Q: What is the target, and where is the site?

A: It is the preprotein translocase subunit SecB from Hazenella coriacea. The site is an exposed strand edge, with neighboring loops and a proline-rich stretch near the C-terminus.

Q: The target sequence is: MNMKQTFDWLVSHAEFKEVELVSLMCSQNKQLVDSLGNVHISIDYTSLEMVQDGYEWMFPVRFCIRAYHGEQGDPPPEENHLFCIEFVLDCIYSLDIEEECSTSHPKKIDQSLPEQQVLSNVWPYARELVSNLTIRMGFPPLMIPPLKQAT

The starting minibinder, 65 residues long, is: RRDDDDDDDRGRRRRSLRGRLRIERVRDDGREYLRVRFFPENDLLEAVTYNESIESARRFLRRLR

The predicted pose of the binder on its target:
């Protein structure tokens, strides 16, 4: 089953329920703030192994948002980041009860299973969380941009 | 935290999106605010511009000293 087929299956048989915050770590280096401009933002995300618990499928996504100064092409070592925000969000779907018996475990057919759908569901939550955390860390709220979705 | 670290080799590839943040002070009709622009370095994200009050960013501005 390819990525498109798996995505279509998920849309047809599972209902998006919610996003849960699983873990969160924040750090900042206050002494590194030296100007208003030339701030670079790195947004890293990783789809982790999905988990099935009864009638629910959980797709964890780990985010790491880093901010740093400089003109360098490569990101500096972590001790030179203005801040680093790392968290895991679970994207939770509820399966149709009548499809429970066909919870044939996904074979190793596609490691990038509905990655884009999951990402688009968690992205707004990540945006809100980053904005809130940056305010609490004493920065102007960072509004990471929305995803473009071509359909 | 997932300590089995499903070793990034087993889970999924990390995706990295980069962007530049430009913050400038703007003075308009005697009022001052910060204009924040985010310029993605990829085609997956939209560029955004938004305004913040100087007061909401006061702690950040103090750090610039």
């Amino acid at each position: 089953m390819n990525m498109k087929q798996t995505f279509d299956w998920l849309v047809s048989h599972a209902e998006f329920k919610e996003v849960e915050l699983v873990s969160l770590m924040c750090s900042q280096n206050k002494q590194l703030v030296d100007s208003l401009g030339n701030v670079h933002i790195s947004i890293d995300y990783t789809s982790l192994e999905m988990v099935q618990d009864g009638y629910e499928w959980m797709f964890p996504v780990r985010f790491c948002i880093r901010a740093y100064h400089g003109e360098q092409g490569d990101p500096p070592p972590e001790e030179n980041h203005l801040f680093c925000i790392e968290f895991v969000l679970d994207c939770i779907y509820s399966l149709d009860i009548e499809e429970e018996c066909s919870t044939s475990h996904p074979k190793k057919i596609d490691q990038s299973l509905p990655e884009q759908q999951v990402l688009s569901n968690v992205w707004p939550y990540a945006r809100e969380l980053v904005s809130n955390l940056t305010i609490r860390m004493g920065f102007p709220p960072l509004m990471i941009p929305p995803l473009k979705q071509a359909t | 935290r997932r300590d089995d670290d499903d070793d990034d080799d087993r889970g999924r590839r990390r995706r990295s999106l980069r962007g530049r943040l430009r913050i400038e002070r703007v003075r308009d009709d005697g009022r001052e605010y910060l204009r924040v622009r985010f310029f993605p370095e990829n085609d997956l994200l939209e560029a955004v511009t938004y305004n913040e009050s100087i007061e909401s960013a006061r702690r950040f501005l103090r750090r610039l000293r």

How do they fit together?

A: The binder's first strand pairs with target residues Val39 to Tyr45, while its other strands and helix cover the loops alongside. All structures and binding effects here are computed predictions, not measurements.

Q: What does the mutant with S16R and L44Y do? Binder Ser16 hydrogen-bonds to target Asp44, and binder Leu44 touches target Leu147 and the backbone of Lys148.

A: It is predicted to bind far worse, so the starting design remains the current lead. No reliable pose emerges, and neither enlarged side chain can be singled out.

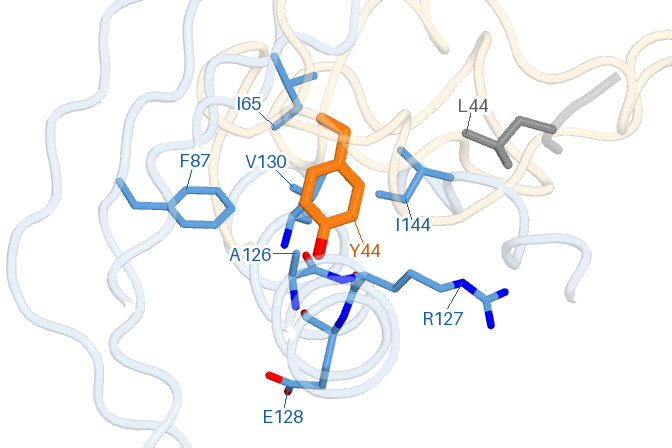
L44Y overlaid on the earlier pose near target Arg127, Val130 and Ile144, with the old side chain gray, the new one orange and target residues blue. Dashes in these pictures mark polar contacts in a single prediction; the text follows the consensus of the predictions, so the two can differ.

Q: What about L45W? Binder Leu45 rests against target Trp123, Pro145 and Leu147.

A: The calculation strongly disfavors it, and it is dropped. The binder finds no dependable placement, perhaps because this design cannot accommodate the larger ring.

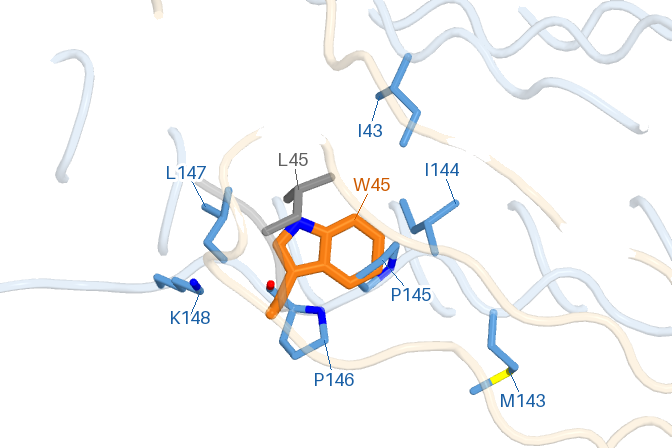
L45W overlaid on the earlier pose, beside target Ile43, Pro145 and Leu147.

Q: And L21W? Binder Leu21 makes a backbone hydrogen bond to target Val39 and touches Val39, Ile41 and Leu142.

A: This mutant outperforms in silico and becomes the current lead. Trp21 keeps those contacts and also reaches target Phe83, Phe139 and Pro140. Its broad indole ring probably fills a hydrophobic pocket that leucine only partly occupies.

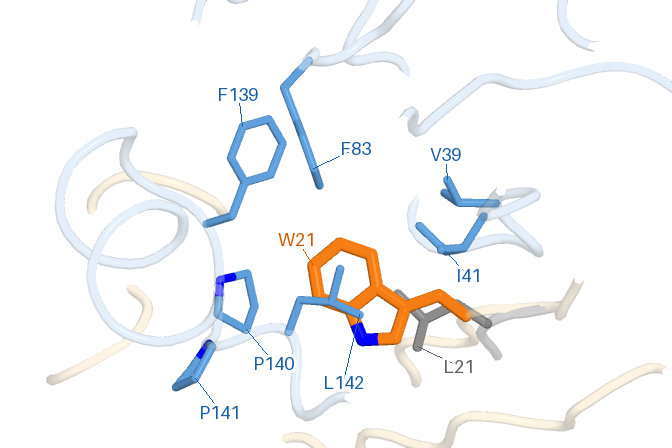
L21W among target Val39, Ile41, Phe83, Phe139, Pro140 and Leu142.

Q: With Trp21 in place, how does L45W fare, replacing the leucine by target Trp123 and Pro145?

A: It is expected to hurt badly and is not kept. Again there is no trustworthy pose, so Trp21 alone does not make this mutation acceptable.

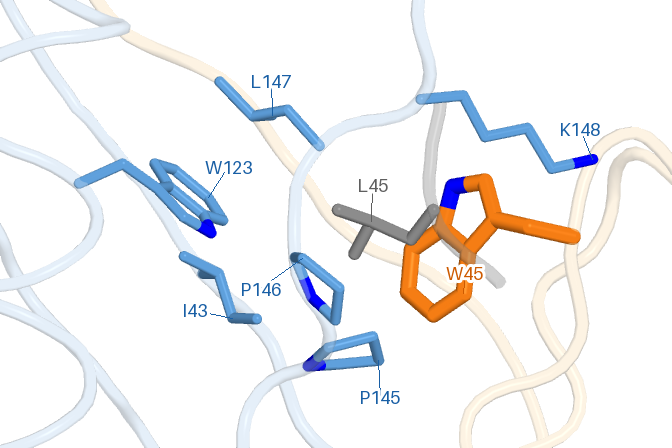
L45W overlaid on the earlier pose, near target Trp123, Pro145 and Leu147.

Q: What happens with F60S? Phe60, in the binder's helix, lies against target Val33, Leu36, Phe139 and Pro140.

A: Predicted binding is about the same, and the lead stands. Ser60 still touches target Phe139 and hydrogen-bonds to the backbone of Gly138, which may offset the lost hydrophobic contact.

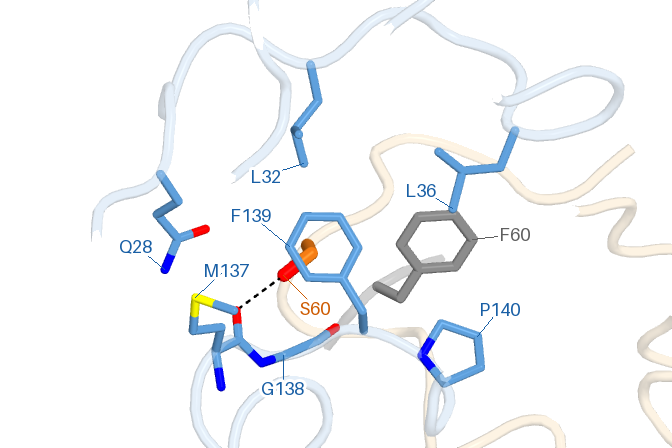
F60S near target Leu36, Gly138, Phe139 and Pro140.

Q: How about D43N with E52N? Binder Asp43 only grazes target Lys148, while binder Glu52 sits against target Pro141.

A: The pair is far inferior by the score and is set aside. Each mutation removes a negative charge, but with no credible pose, the cause is unclear.

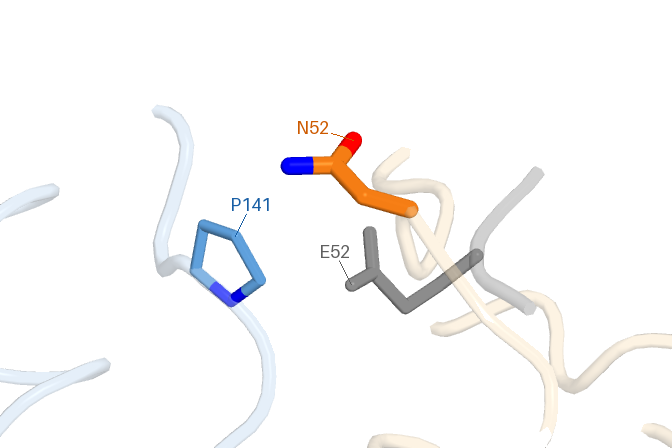
E52N overlaid on the earlier pose, beside target Pro141.

Q: What of S16T with W21L? Binder Ser16 bonds to target Asp44, and binder Trp21 occupies the pocket by target Phe83.

A: The mutant is predicted to bind worse, so the lead is unchanged. Thr16 preserves the hydrogen bond, whereas Leu21 gives up target Phe83, Phe139 and Pro140. The emptier pocket is the likelier cause, consistent with the earlier gain from L21W.

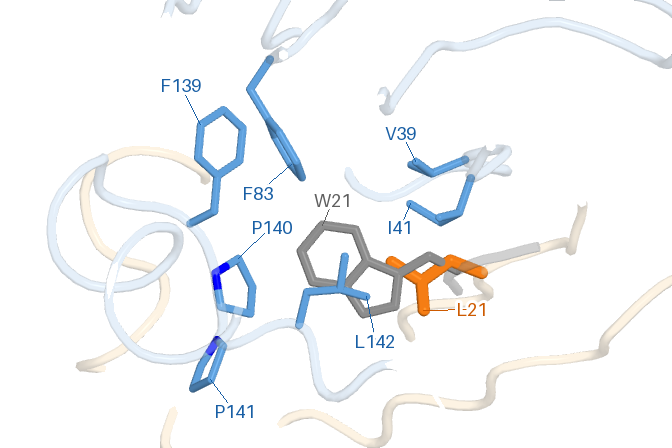
W21L with target Ile41, Phe83, Phe139, Pro140 and Leu142.

Q: And R22K with V48A? Binder Arg22 brushes target Gly37 and Asn38, and binder Val48 leans on target Pro145.

A: The calculation shows no real preference, and neither is kept. Lys22 settles against target Asn38, while Ala48 hardly reaches Pro145. Either both changes matter little or they cancel.

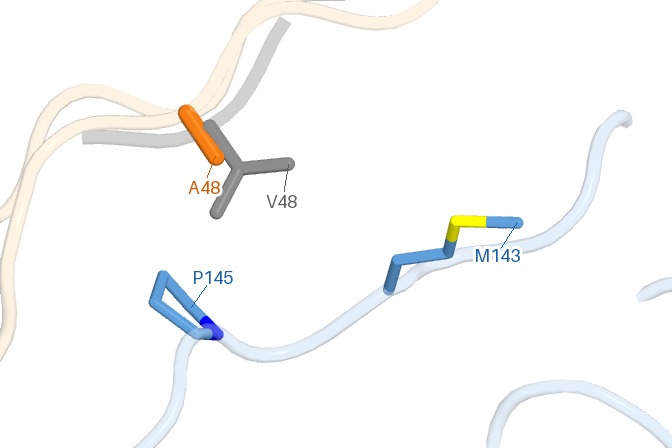
V48A beside target Met143 and Pro145.

Q: What do R15Y and R18S do together? Binder Arg15 pairs its backbone with target Tyr45 and lies against it. Binder Arg18 touches target Ser42 and Pro75 and bonds to the backbone of Gly73.

A: They perform about level with the lead in silico and are left out. Tyr15 retains both Tyr45 interactions and hydrogen-bonds to target Glu115, while Ser18 makes little contact. Neither arginine seems indispensable.

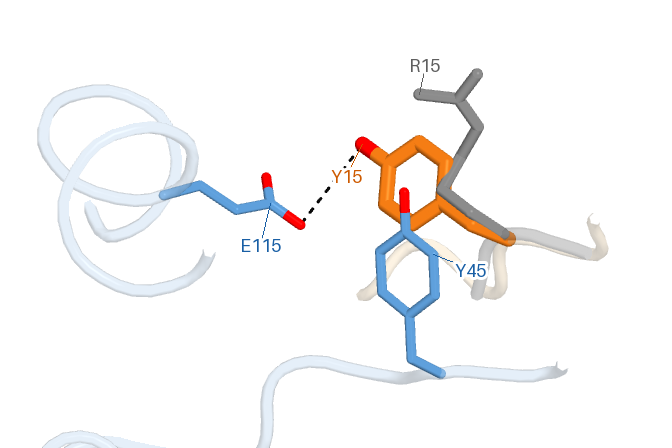
R15Y with target Tyr45 and Glu115.

Q: What about R20I with E52L? Binder Arg20 skims target Val39 and His40, and binder Glu52 touches target Pro141.

A: The calculation favors this mutant, which becomes the current lead. Ile20 lies against target Asn38 and His40, and Leu52 against Pro140. Isoleucine suits a strand and leucine suits a proline's nonpolar ring, so either could contribute; their effects are not separated.

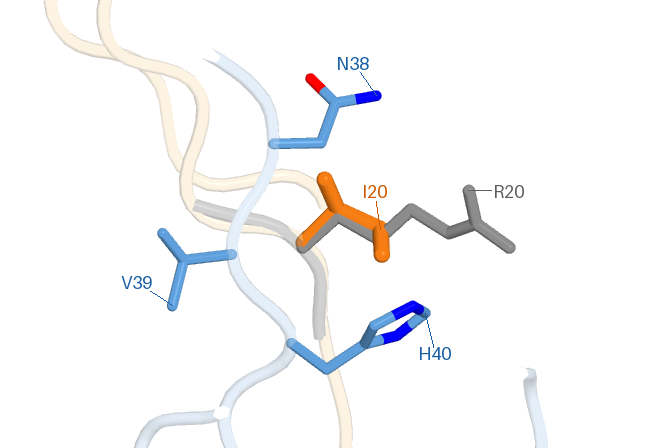
R20I beside target Asn38, Val39 and His40.

Q: And D3E with D4Y? Neither aspartate in the binder's N-terminal tail has a lasting target contact.

A: They are expected to make little difference and are not adopted. Tyr4 reaches target Leu48, while Glu3 stays free. A contact from a probably flexible tail may be worth little.

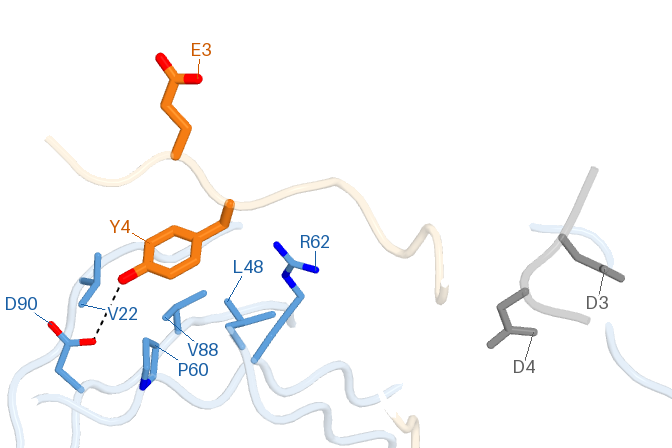
D4Y and D3E, with the old binder overlaid on the new pose, near target Leu48, Pro60 and Arg62.

Q: The lead now carries Ile20, Trp21 and Leu52. What does L45W do here, where the leucine touches target Trp123, Pro145 and Leu147?

A: It is predicted to bind better and becomes the current lead. Binder Trp45 keeps those neighbors and adds target Tyr45 and Pro146, plausibly burying more surface among aromatic and proline rings. Only R20I and E52L distinguish this background from its previous failure, and the contacts do not explain the reversal.

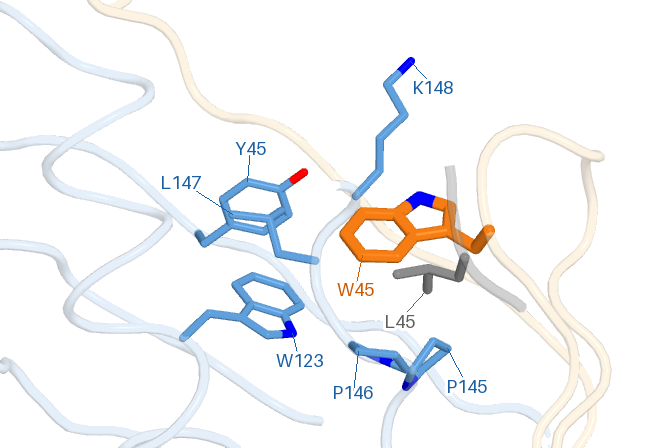
L45W among target Tyr45, Trp123, Pro145, Pro146 and Leu147.

Q: How does L64V fare? Binder Leu64 touches target Ser35 and Leu36.

A: It is about even by the score, so Leu64 stays. Valine reaches the same two residues, suggesting that a smaller nonpolar group suffices.

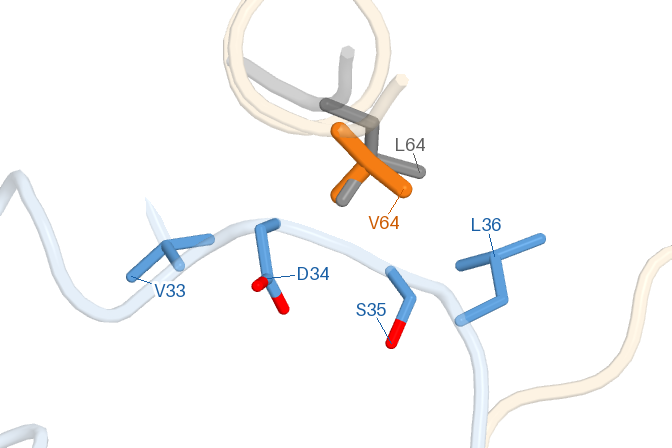
L64V beside target Ser35 and Leu36.

Q: What about R14K with W21R? Binder Arg14 lies against target Asp44, and binder Trp21 sits in its hydrophobic pocket.

A: This mutant underperforms severely in silico and is discarded. It has no convincing pose. R14K preserves the charge, so the likelier problem is putting charged Arg21 among nonpolar residues, though that mutation is not isolated.

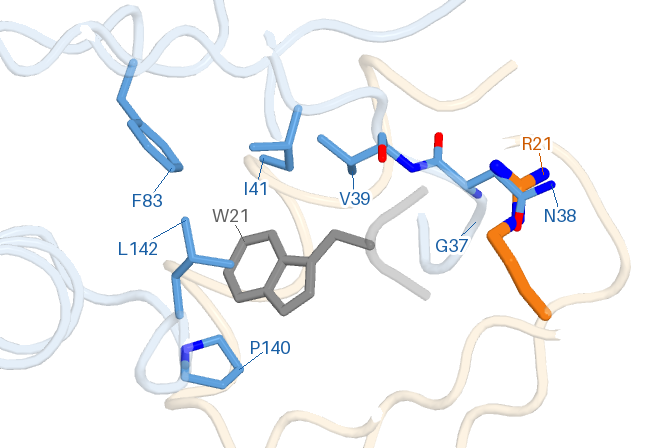
W21R overlaid on the earlier pose, near target Val39, Ile41, Phe83 and Leu142.

Q: And W21M alone? The binder's tryptophan touches target Val39, Ile41, Phe83, Phe139, Pro140 and Leu142.

A: It is expected to hurt, and Trp21 stays. Methionine keeps the backbone bond but packs only against target Ile41, Pro140 and Leu142. Like leucine, it misses both phenylalanines, so the pocket appears to reward a broad ring over nonpolar character alone.

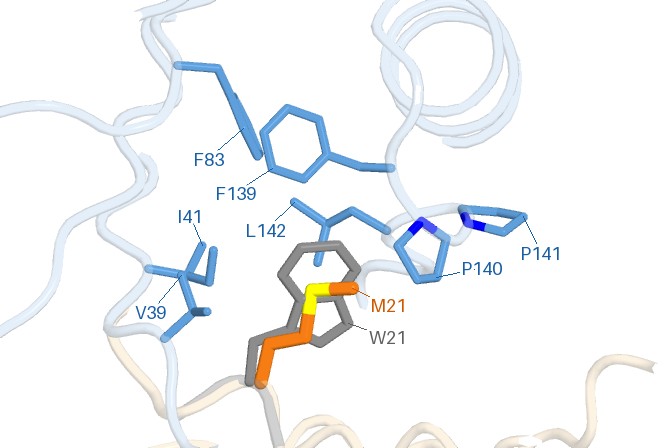
W21M with target Ile41, Phe83, Phe139, Pro140 and Leu142.

Q: What happens with D9R and V36L? Binder Asp9 has no persistent target contact, and binder Val36 just reaches target Pro140 and Pro141.

A: The calculation disfavors the pair, and the lead holds. Arg9 stays free. Binder Leu36 meets target Pro140, but binder Leu52 loses that proline and Trp21 loses target Phe139. The longer side chain may crowd its neighbors.

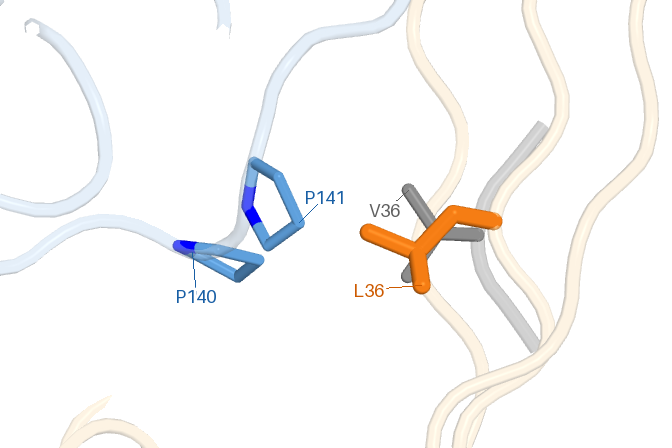
V36L beside target Pro140 and Pro141.

Q: What does D9R do by itself, at that unengaged tail position?

A: Predicted binding is essentially unchanged, and it is not kept. Arg9 still has no steady partner, although binder Arg14 gains a salt bridge to target Asp44. This points to V36L as the cause of the preceding loss.

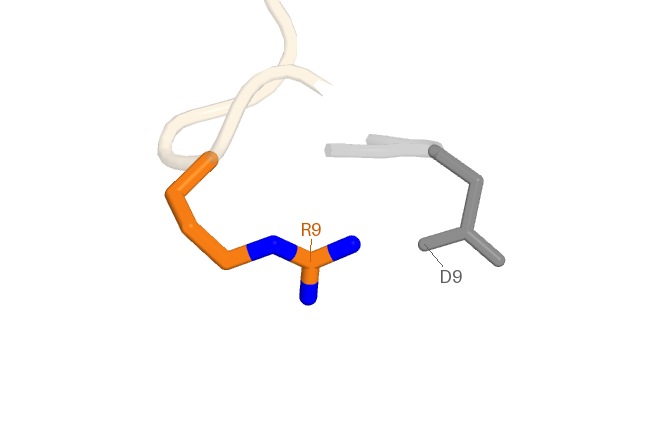
D9R, with the old binder overlaid on the new pose and no target residue close enough to draw.

Q: How about R15G with Y50W? Binder Arg15 pairs with and rests on target Tyr45. Binder Tyr50 touches target Pro141 and Met143 and hydrogen-bonds to the Pro141 backbone.

A: The mutant is inferior by the score and is dropped. Gly15 keeps the backbone pairing but loses the packing, and Trp50 keeps the packing but loses the hydrogen bond. Binder Ser16 also releases target Asp44. A looser strand or the missing tyrosine hydroxyl could be responsible.

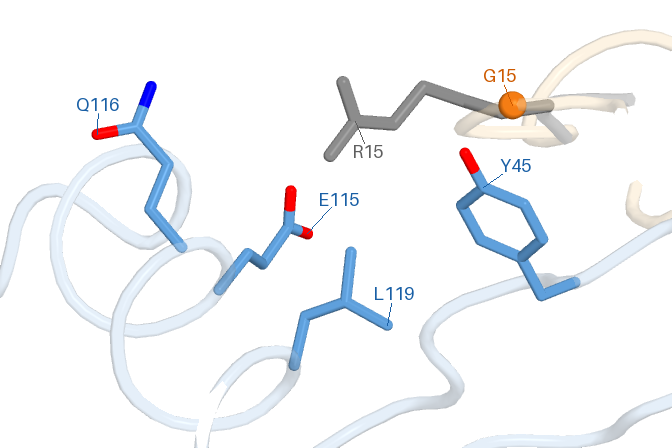
R15G near target Tyr45, Glu115, Gln116 and Leu119.

Q: And R63L? Binder Arg63 hydrogen-bonds to target Gln28 and the backbones of Met137 and Gly138, and touches Val33 and Phe139.

A: It is predicted to bind worse, so Arg63 stays. Leucine contacts target Val33, Leu36, Phe139 and Pro140, but its side chain cannot hydrogen-bond. The nonpolar contact probably fails to repay the lost bonds.

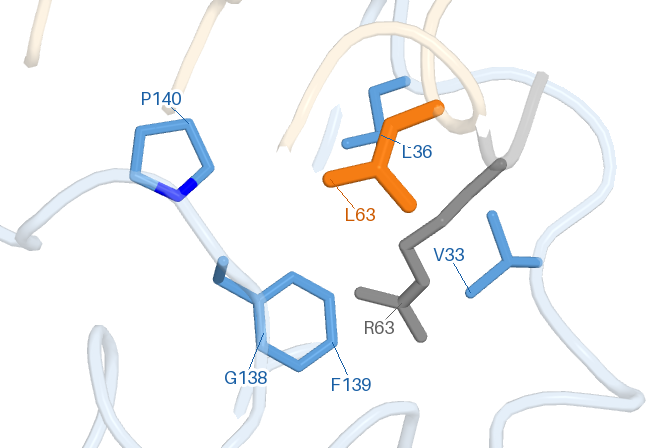
R63L, with the old binder overlaid on the new pose, near target Val33, Leu36, Gly138, Phe139 and Pro140.

Q: Which design is best overall?

A: The one carrying R20I, L21W, L45W and E52L. It has a confidently modelled interface and is predicted to bind far better than the start.

Its sequence is: RRDDDDDDDRGRRRRSLRGIWRIERVRDDGREYLRVRFFPENDLWEAVTYNLSIESARRFLRRLR

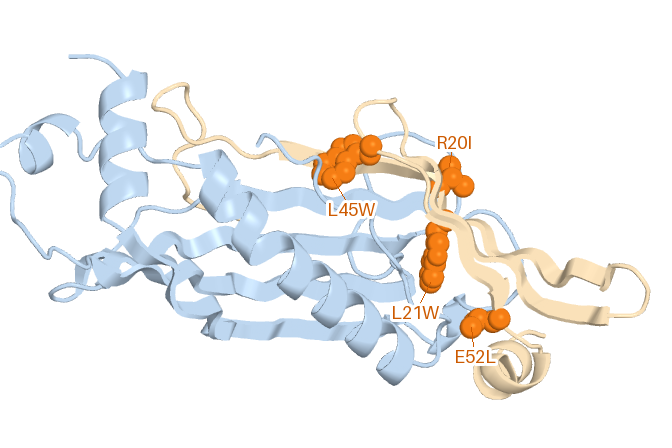
The final complex, with the target pale blue, the binder pale orange and the side chains that differ from the start as orange spheres.

Q: What does this target want from a binder?

A: The predictions favor a strand whose backbone, at binder positions 15, 17, 19 and 21, pairs with target Tyr45, Ile43, Ile41 and Val39. Tryptophan is preferred at binder position 21, reaching target Phe83 and Phe139. Another at 45, by target Trp123 and Pro145, is favored only in the design already carrying Ile20 and Leu52, a nonpolar pair that helps when introduced together.

Polar contacts appear to count too: the calculation prefers Arg63 bonding to the target's loop backbone, and the best design retains Ser16 and Tyr50 as hydrogen-bonding partners. Binder positions 60 and 64 tolerate the smaller residues tried, and the tail mutations offer little.

The predictions argue against smaller or charged residues at 21, leucine at 36 or 63, and the pairs S16R with L44Y, D43N with E52N, and R15G with Y50W.